Researcher: The target is a bacterial BON domain-containing protein: MANELDRPMVYQIRVEGHLGPKWTDWFGGMTVTLEDDGETLLTGPVVDQAALHGLLRKVRDLGMPLISAVRVNPPRRTPPTPKSKLREEKER

The starting design is an antibody Fv: VH: QVQLVQSGAEVKKPGASVKVSCKAFGYTFTRFFIHWVRQAPGQGLEWVGWINPLRGITRYAQKFQGRVTMTRDTSISTAYMELSRLRSDDTAVYYCARPDPDSSPGSLVYWGQGTMVTVSS VL: DIQMTQSPSSVSASVGDRVTIACQASQSVRSYLNWYQQRPGKAPQLLIYKASNLQSGVPSRFSGSGSGTDFTLTINSLQPEDFATYYCQQYLGGYSTFGGGTKLEIK

Predicted complex (target, then binder):
């Protein structure tokens, strides 16, 4: 019961404006995805409500309008397969 | 390369309005806020506000609420700042500026060349 | 409505000197403070972001420190190109305020 309720939930937090991937550590290790049109998507596990509110406070402090904060449902049943992280194609 | 190119100098009388343009090159215009900062001759920097070009959301310094309007035309990658009911103390160079994603949304890395607006009777 | 106070308003110094410039916020801005250099007739250039992070391309003789309300820009071993005006800027919550500036002049 407690162990099943302790599984971290994945959140997707969408904000206006772009933040670079160097901001991952600032947001507790959440993946920072730069959307083509001008939004930033923060995706990752959030261990409890206090952690969620901490992330949202950081968004507010940066002055980036919040678009949405959505729990991804259902939680993943299998872990993602690791892939190469050196695929940083950078020509823009 | 990122470049912001502003419209030319303006001379206005008190009570008029001025609209300064800022055309963006070298990046996707809707991805970054455009800030406006002014500087009166011999004086310091003064933040006017920003626009997010994606949806046109704006924030203005309290001093300018009710007199400034920031807009954009995404089809030509151009931001605008319009200041109304001009007074002599609005005489300043007006800059547009853009943040860099690695530094922060309020850290202004790329600046336009500035537009001198002179308000005189 | 955060006021930023810089001190001193001007300073005279020689090449090779160490200079410190202070910036005080009327309330905590946490670490959301930037420093800019402006040479006469030019647009400002970002030096330091988020209180202590050196912007790309800025010489390592520049450094920033502080948090909350009290911040310092330090320039070690002044060079001829460092004679300019310096501004702090807070950016908390999507609103911004600049300090009044500090003019650094050749002694």
């Amino acid at each position: 019961m407690a162990n099943e309720l302790d599984r971290p939930m994945v959140y997707q937090i969408r904000v206006e404006g772009h933040l670079g991937p160097k901001w991952t550590d600032w947001f507790g290790g959440m993946t920072v995805t730069l959307e083509d049109d001008g939004e930033t998507l923060l995706t990752g596990p959030v261990v409890d409500q206090a952690a969620l509110h901490g992330l949202l406070r950081k968004v507010r402090d940066l002055g980036m309008p919040l678009i949405s904060a959505v729990r991804v449902n259902p939680p993943r049943r299998t872990p993602p397969t690791p892939k190469s992280k050196l695929r940083e194609e950078k020509e823009r | 390369q990122v470049q912001l190119v502003q419209s030319g100098a303006e001379v206005k009388k008190p009570g008029a309005s001025v609209k300064v343009s800022c055309k963006a090159f070298g990046y996707t215009f809707t991805r970054f806020f455009i800030h406006w900062v002014r500087q009166a001759p011999g004086q310091g920097l003064e933040w006017v506000g920003w626009i997010n070009p994606l949806r046109g959301i704006t924030r203005y310094a309290q001093k300018f609420q009710g007199r400034v309007t920031m807009t954009r035309d995404t089809s030509i990658s151009t931001a605008y700042m319009e200041l109304s009911r001009l007074r002599s103390d609005d005489t300043a160079v007006y800059y547009c500026a853009r943040p860099d994603p690695d530094s922060s949304p309020g850290s202004l890395v790329y600046w336009g060349q500035g537009t001198m607006v002179t308000v005189s009777s | 409505d955060i006021q930023m106070t810089q001190s001193p308003s001007s300073v005279s110094a020689s090449v090779g000197d160490r200079v410190t410039i202070a910036c005080q916020a009327s309330q905590s801005v946490r670490s959301y403070l930037n420093w800019y250099q402006q040479r006469p007739g030019k647009a400002p250039q970002l030096l330091i972001y988020k209180a202590s992070n050196l912007q790309s391309g800025v010489p390592s003789r520049f450094s920033g420190s502080g948090s909350g309300t009290d911040f310092t820009l330090t320039i070690n071993s002044l060079q001829p190109e460092d004679f300019a005006t310096y501004y702090c800027q807070q950016y908390l919550g999507g609103y911004s305020t600049f300090g009044g500036g500090t003019k650094l002049e050749i002694k």

How does it sit?

Modeller: The structures and outcomes here are all computed, and none has been tested experimentally. HC and LC mark the binder's heavy and light chains, each numbered sequentially; unprefixed residues are the target's.

HC R31 and HC R55 form salt bridges to an acidic patch comprising E16, D36 and E39. The third HC loop runs past G20 and W23, resting HC P105 on L19, L62 and M64. LC Y32 lies against W26, D61 and L62, while LC R30 pairs with D61.

Researcher: Is HC T30V with HC R59L harmful or helpful?

Modeller: Neither, by prediction, so the start remains the working design. Valine grazes D37 and G38 as threonine does, and HC position 59 gives up only a glancing touch on G63.

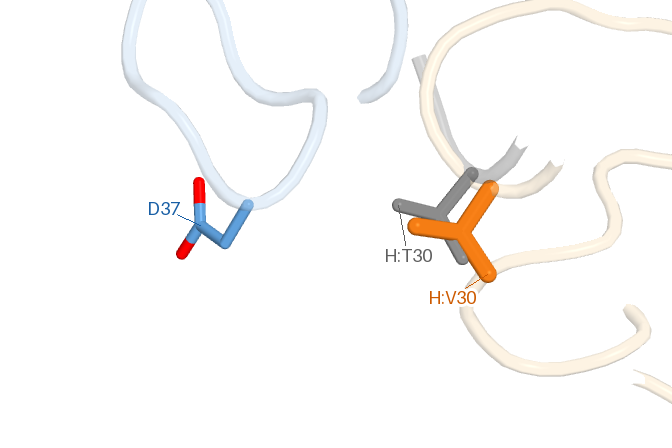
HC T30V beside target D37, with the old side chain gray, the new one orange and target residues blue. In every panel, a dashed line is a polar contact in that particular model; the text counts only contacts that most of the models share.

Researcher: Does HC R31E cost us anything in binding?

Modeller: Yes, predicted binding falls sharply, and the mutation is dropped. Arginine lies on H18, D36 and G38 and pairs with D36. The candidate cannot be placed reliably, but glutamate is plausibly repelled by this acidic loop.

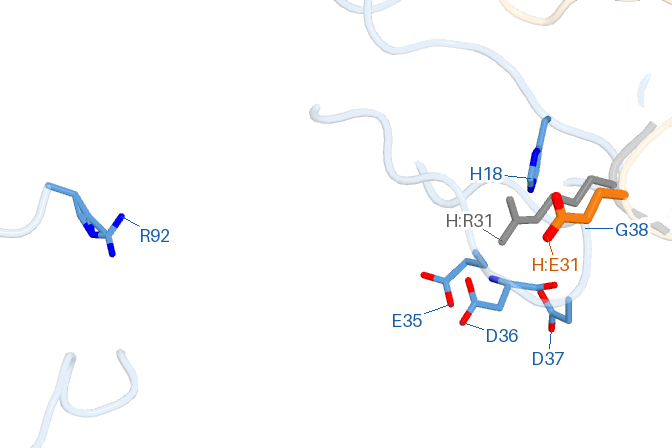
HC R31E with target H18, E35, D36, D37 and G38.

Researcher: Tag HC R31H as better, worse or a tie.

Modeller: Far better in the predictions, and it becomes the working design. Histidine keeps the packing and the hydrogen bonds to the H18 and D36 backbones. The salt bridge goes, and HC L54 leaves D37. A compact, mostly neutral ring may fit more comfortably, though the contacts don't explain so large a gain.

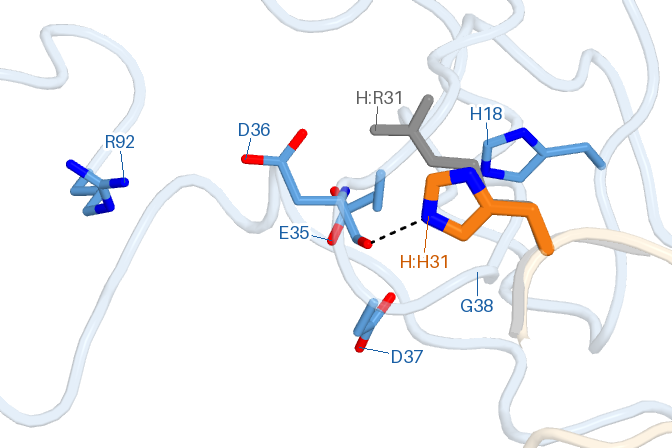
HC R31H with target H18, E35, D36, D37 and G38.

Researcher: Is HC H31I with LC Y32V an upgrade or a downgrade?

Modeller: A steep predicted downgrade, with no dependable pose, so neither stays. Beta-branched side chains replace the histidine on H18 and the tyrosine on W26, D61 and L62. Either could spoil the fit.

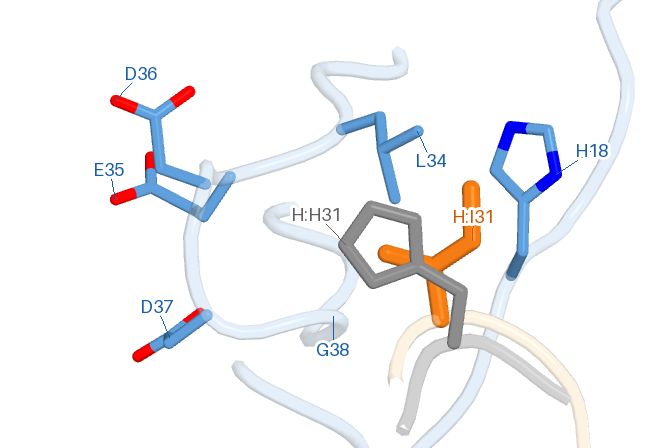
HC H31I with target H18, D36, D37 and G38.

Researcher: Can LC G93R be regarded as beneficial for engaging the target?

Modeller: No, it is predicted to be strongly detrimental, so glycine stays. Arginine keeps the backbone hydrogen bond to D61 and adds a salt bridge there, but it also presses against R60. With LC R30 already near R60, positive charge may be too crowded.

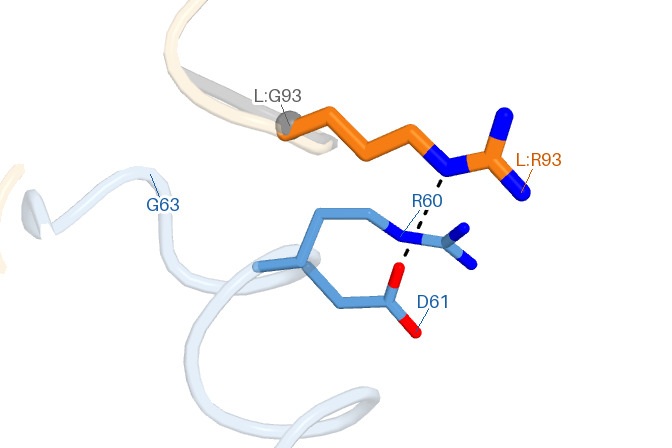
LC G93R with target R60, D61 and G63.

Researcher: Does HC N52A with LC R30L help or harm?

Modeller: It is predicted to help, and both join the working design. Alanine packs against E16 where asparagine makes a hydrogen bond. Nearby, HC L54 gains a backbone hydrogen bond to E16 and contact with D37, and HC T30 bonds to the D37 backbone. LC L30 gives up the D61 salt bridge but removes a positive charge near R57 and R60. Either mutation could account for the gain.

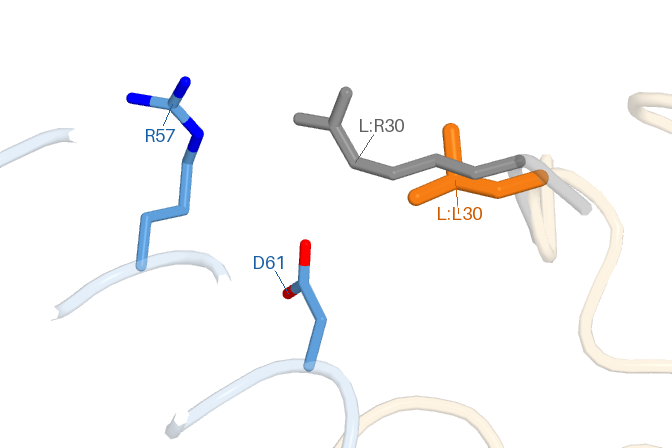
LC R30L with target R57 and D61.

Researcher: Is there a binding cost to HC L54V with HC D102Y?

Modeller: Yes, modelled binding weakens, and both are set aside. The shorter valine keeps E16 but trades D37 and E39 for G38, and HC T30 loses its bond to D37. Tyrosine meets P21 where aspartate meets K22. Their effects can't be separated.

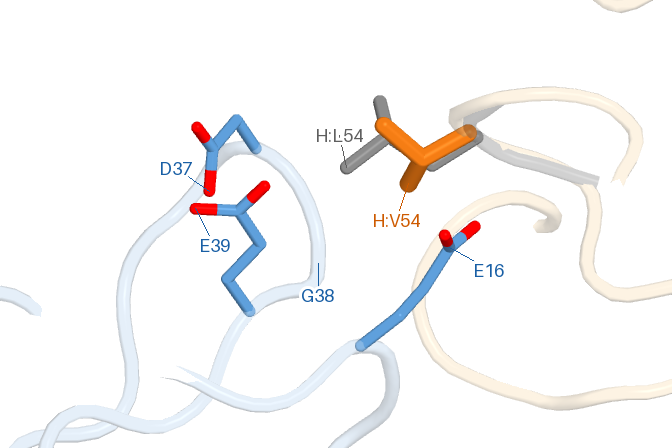
HC L54V with target E16, D37, G38 and E39.

Researcher: Better, worse or a tie for HC L54R with LC Y91F?

Modeller: A computed tie, so nothing changes. Arginine forms salt bridges with D37 and E39, perhaps offset by losing leucine's contacts with E16 and the HC T30 hydrogen bond. Either ring at LC position 91 only brushes the target.

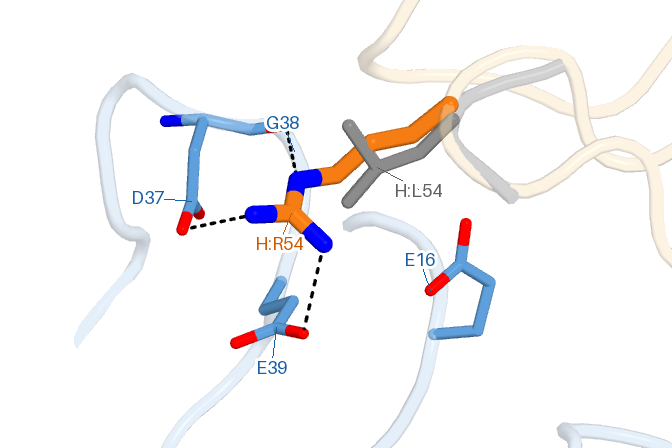
HC L54R with target E16, D37, G38 and E39.

Researcher: On the present working design, is LC G93R an upgrade or a downgrade?

Modeller: Neither; it is a predicted sideways move and isn't kept. Arginine again pairs with D61 and lies against R60, but LC position 30 is now neutral. That fits the idea of crowded charge, although HC position 52 also differs.

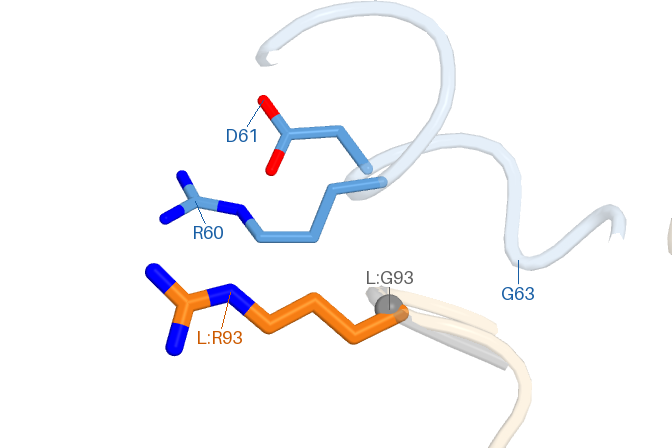
LC G93R with target R60, D61 and G63.

Researcher: Does HC P105L count as beneficial?

Modeller: No, it is expected to be detrimental, and proline stays. Proline touches L19, L62 and M64, whereas leucine holds only M64. Hydrophobic bulk alone seems insufficient for this patch.

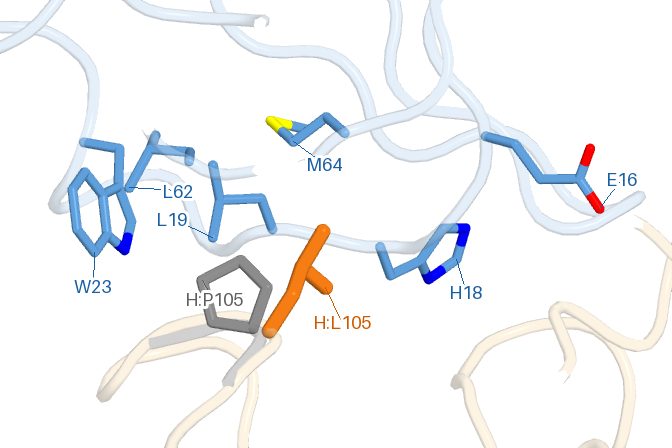
HC P105L with target L19, W23, L62 and M64.

Researcher: Harmful or helpful: HC R55M with LC G94S?

Modeller: Very harmful in the predictions, so both are discarded. The candidate has no trustworthy placement. Methionine cannot reproduce arginine's salt bridges to E16 and E39, a plausible cause, but serine might also disturb the loop where glycine skims D61, L62 and G63.

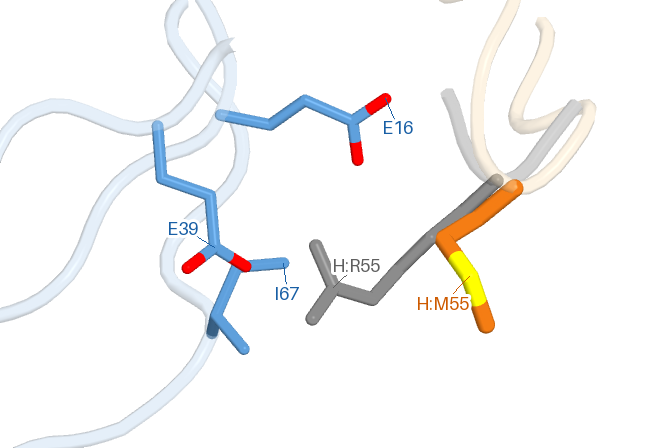
HC R55M, laid onto the earlier design's pose, with target E16, E39 and I67.

Researcher: Does HC T30L cost any binding?

Modeller: No cost; predicted binding holds, though threonine is retained. Its hydrogen bond to the D37 backbone gives way to packing on that residue, apparently an even exchange.

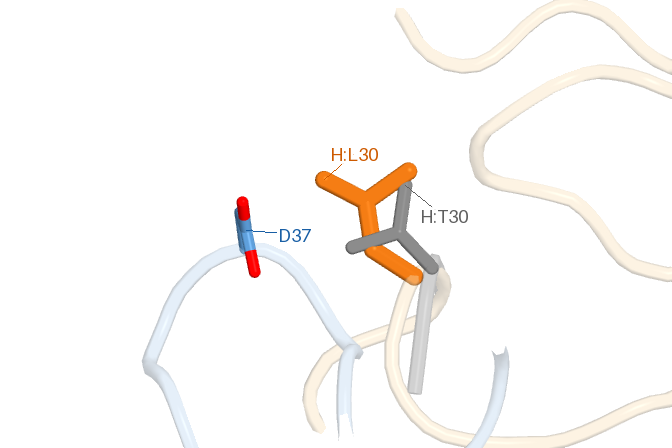
HC T30L beside target D37.

Researcher: Which tag fits HC F32Q with HC S104F: better, worse or tie?

Modeller: Tie, as modelled, and neither is adopted. Glutamine loses most of the contact with H18, while the new phenylalanine keeps W23 and reaches L62. HC D102 also leaves K22. Gains and losses may cancel.

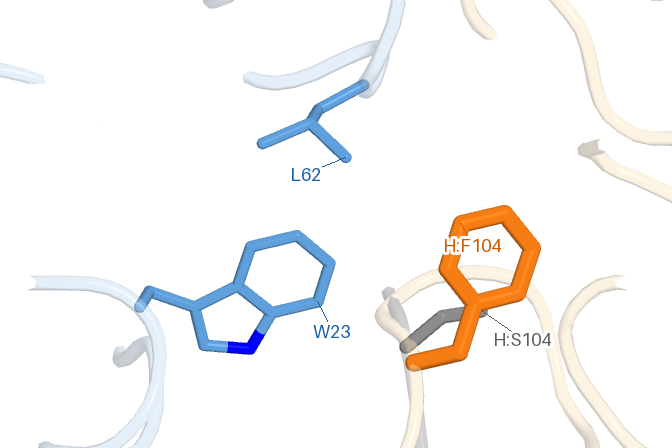
HC S104F with target W23 and L62.

Researcher: Upgrade or downgrade for LC G93K?

Modeller: Neither, by prediction, so glycine remains. Lysine preserves the backbone bond to D61, and its new packing on R60 may be offset by their like charges.

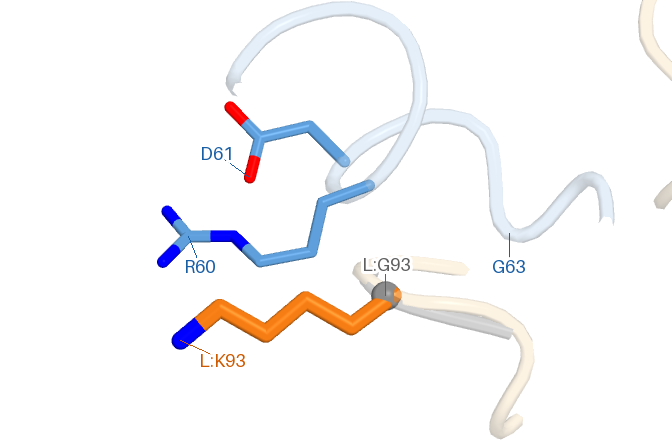
LC G93K with target R60, D61 and G63.

Researcher: Is HC P105A beneficial for engagement?

Modeller: No, it is computed to be detrimental and is left out. Like leucine, alanine keeps M64 but loses L19 and L62. This suggests that proline's ring shape, or its restraint on the loop, matters.

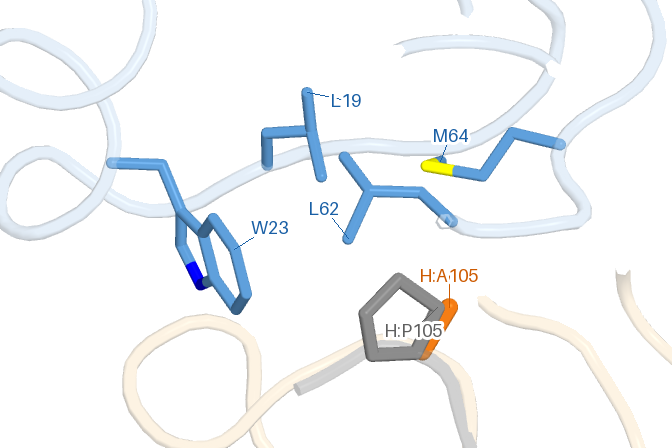
HC P105A with target L19, W23, L62 and M64.

Researcher: Is HC S104G with LC Y32L harmful or helpful?

Modeller: Helpful, the predictions say, and both are kept. Glycine largely withdraws from W23, while leucine picks up W23, keeps W26 and L62, and releases D61, which LC L30 now contacts. The backbone hydrogen bond to W23 passes from HC P101 to HC D102. Glycine may make room for leucine on this hydrophobic surface, but neither can be credited alone.

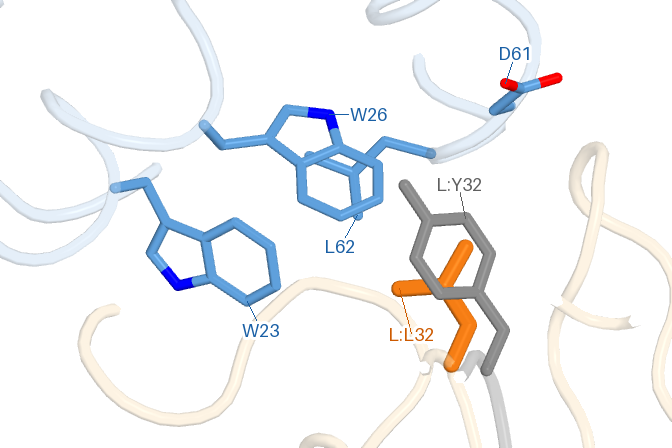
LC Y32L with target W23, W26, D61 and L62.

Researcher: Which design is best overall?

Modeller: The one carrying HC R31H, HC N52A, HC S104G, LC R30L and LC Y32L. It is predicted to be far better than the start, with a confidently modelled interface: VH: QVQLVQSGAEVKKPGASVKVSCKAFGYTFTHFFIHWVRQAPGQGLEWVGWIAPLRGITRYAQKFQGRVTMTRDTSISTAYMELSRLRSDDTAVYYCARPDPDSGPGSLVYWGQGTMVTVSS VL: DIQMTQSPSSVSASVGDRVTIACQASQSVLSLLNWYQQRPGKAPQLLIYKASNLQSGVPSRFSGSGSGTDFTLTINSLQPEDFATYYCQQYLGGYSTFGGGTKLEIK

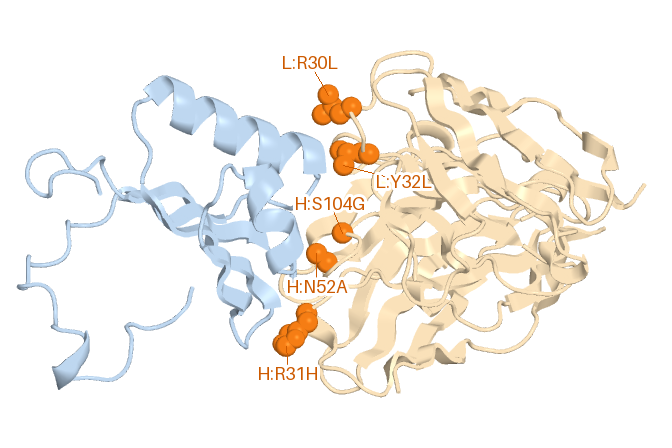
The whole final complex, with the target pale blue, the binder pale orange and side chains that differ from the start as orange spheres.

Researcher: What does this target want from a binder?

Modeller: On the acidic side, the predictions favor HC H31 against H18 and keeping HC R55 paired with E16 and E39. On the hydrophobic surface, they favor HC P105 against L62 and M64, with the aromatic HC F33 and HC W50 covering P65. They also favor two pairings of a small side chain with a leucine: HC A52 with LC L30, and HC G104 with LC L32. Backbone hydrogen bonds to H18, G20 and D61 complete the interface, while HC position 30 tolerates variety.

They argue against negative charge at HC position 31, replacing HC P105, and apparently clustering positive charges near R60, even when that adds a salt bridge.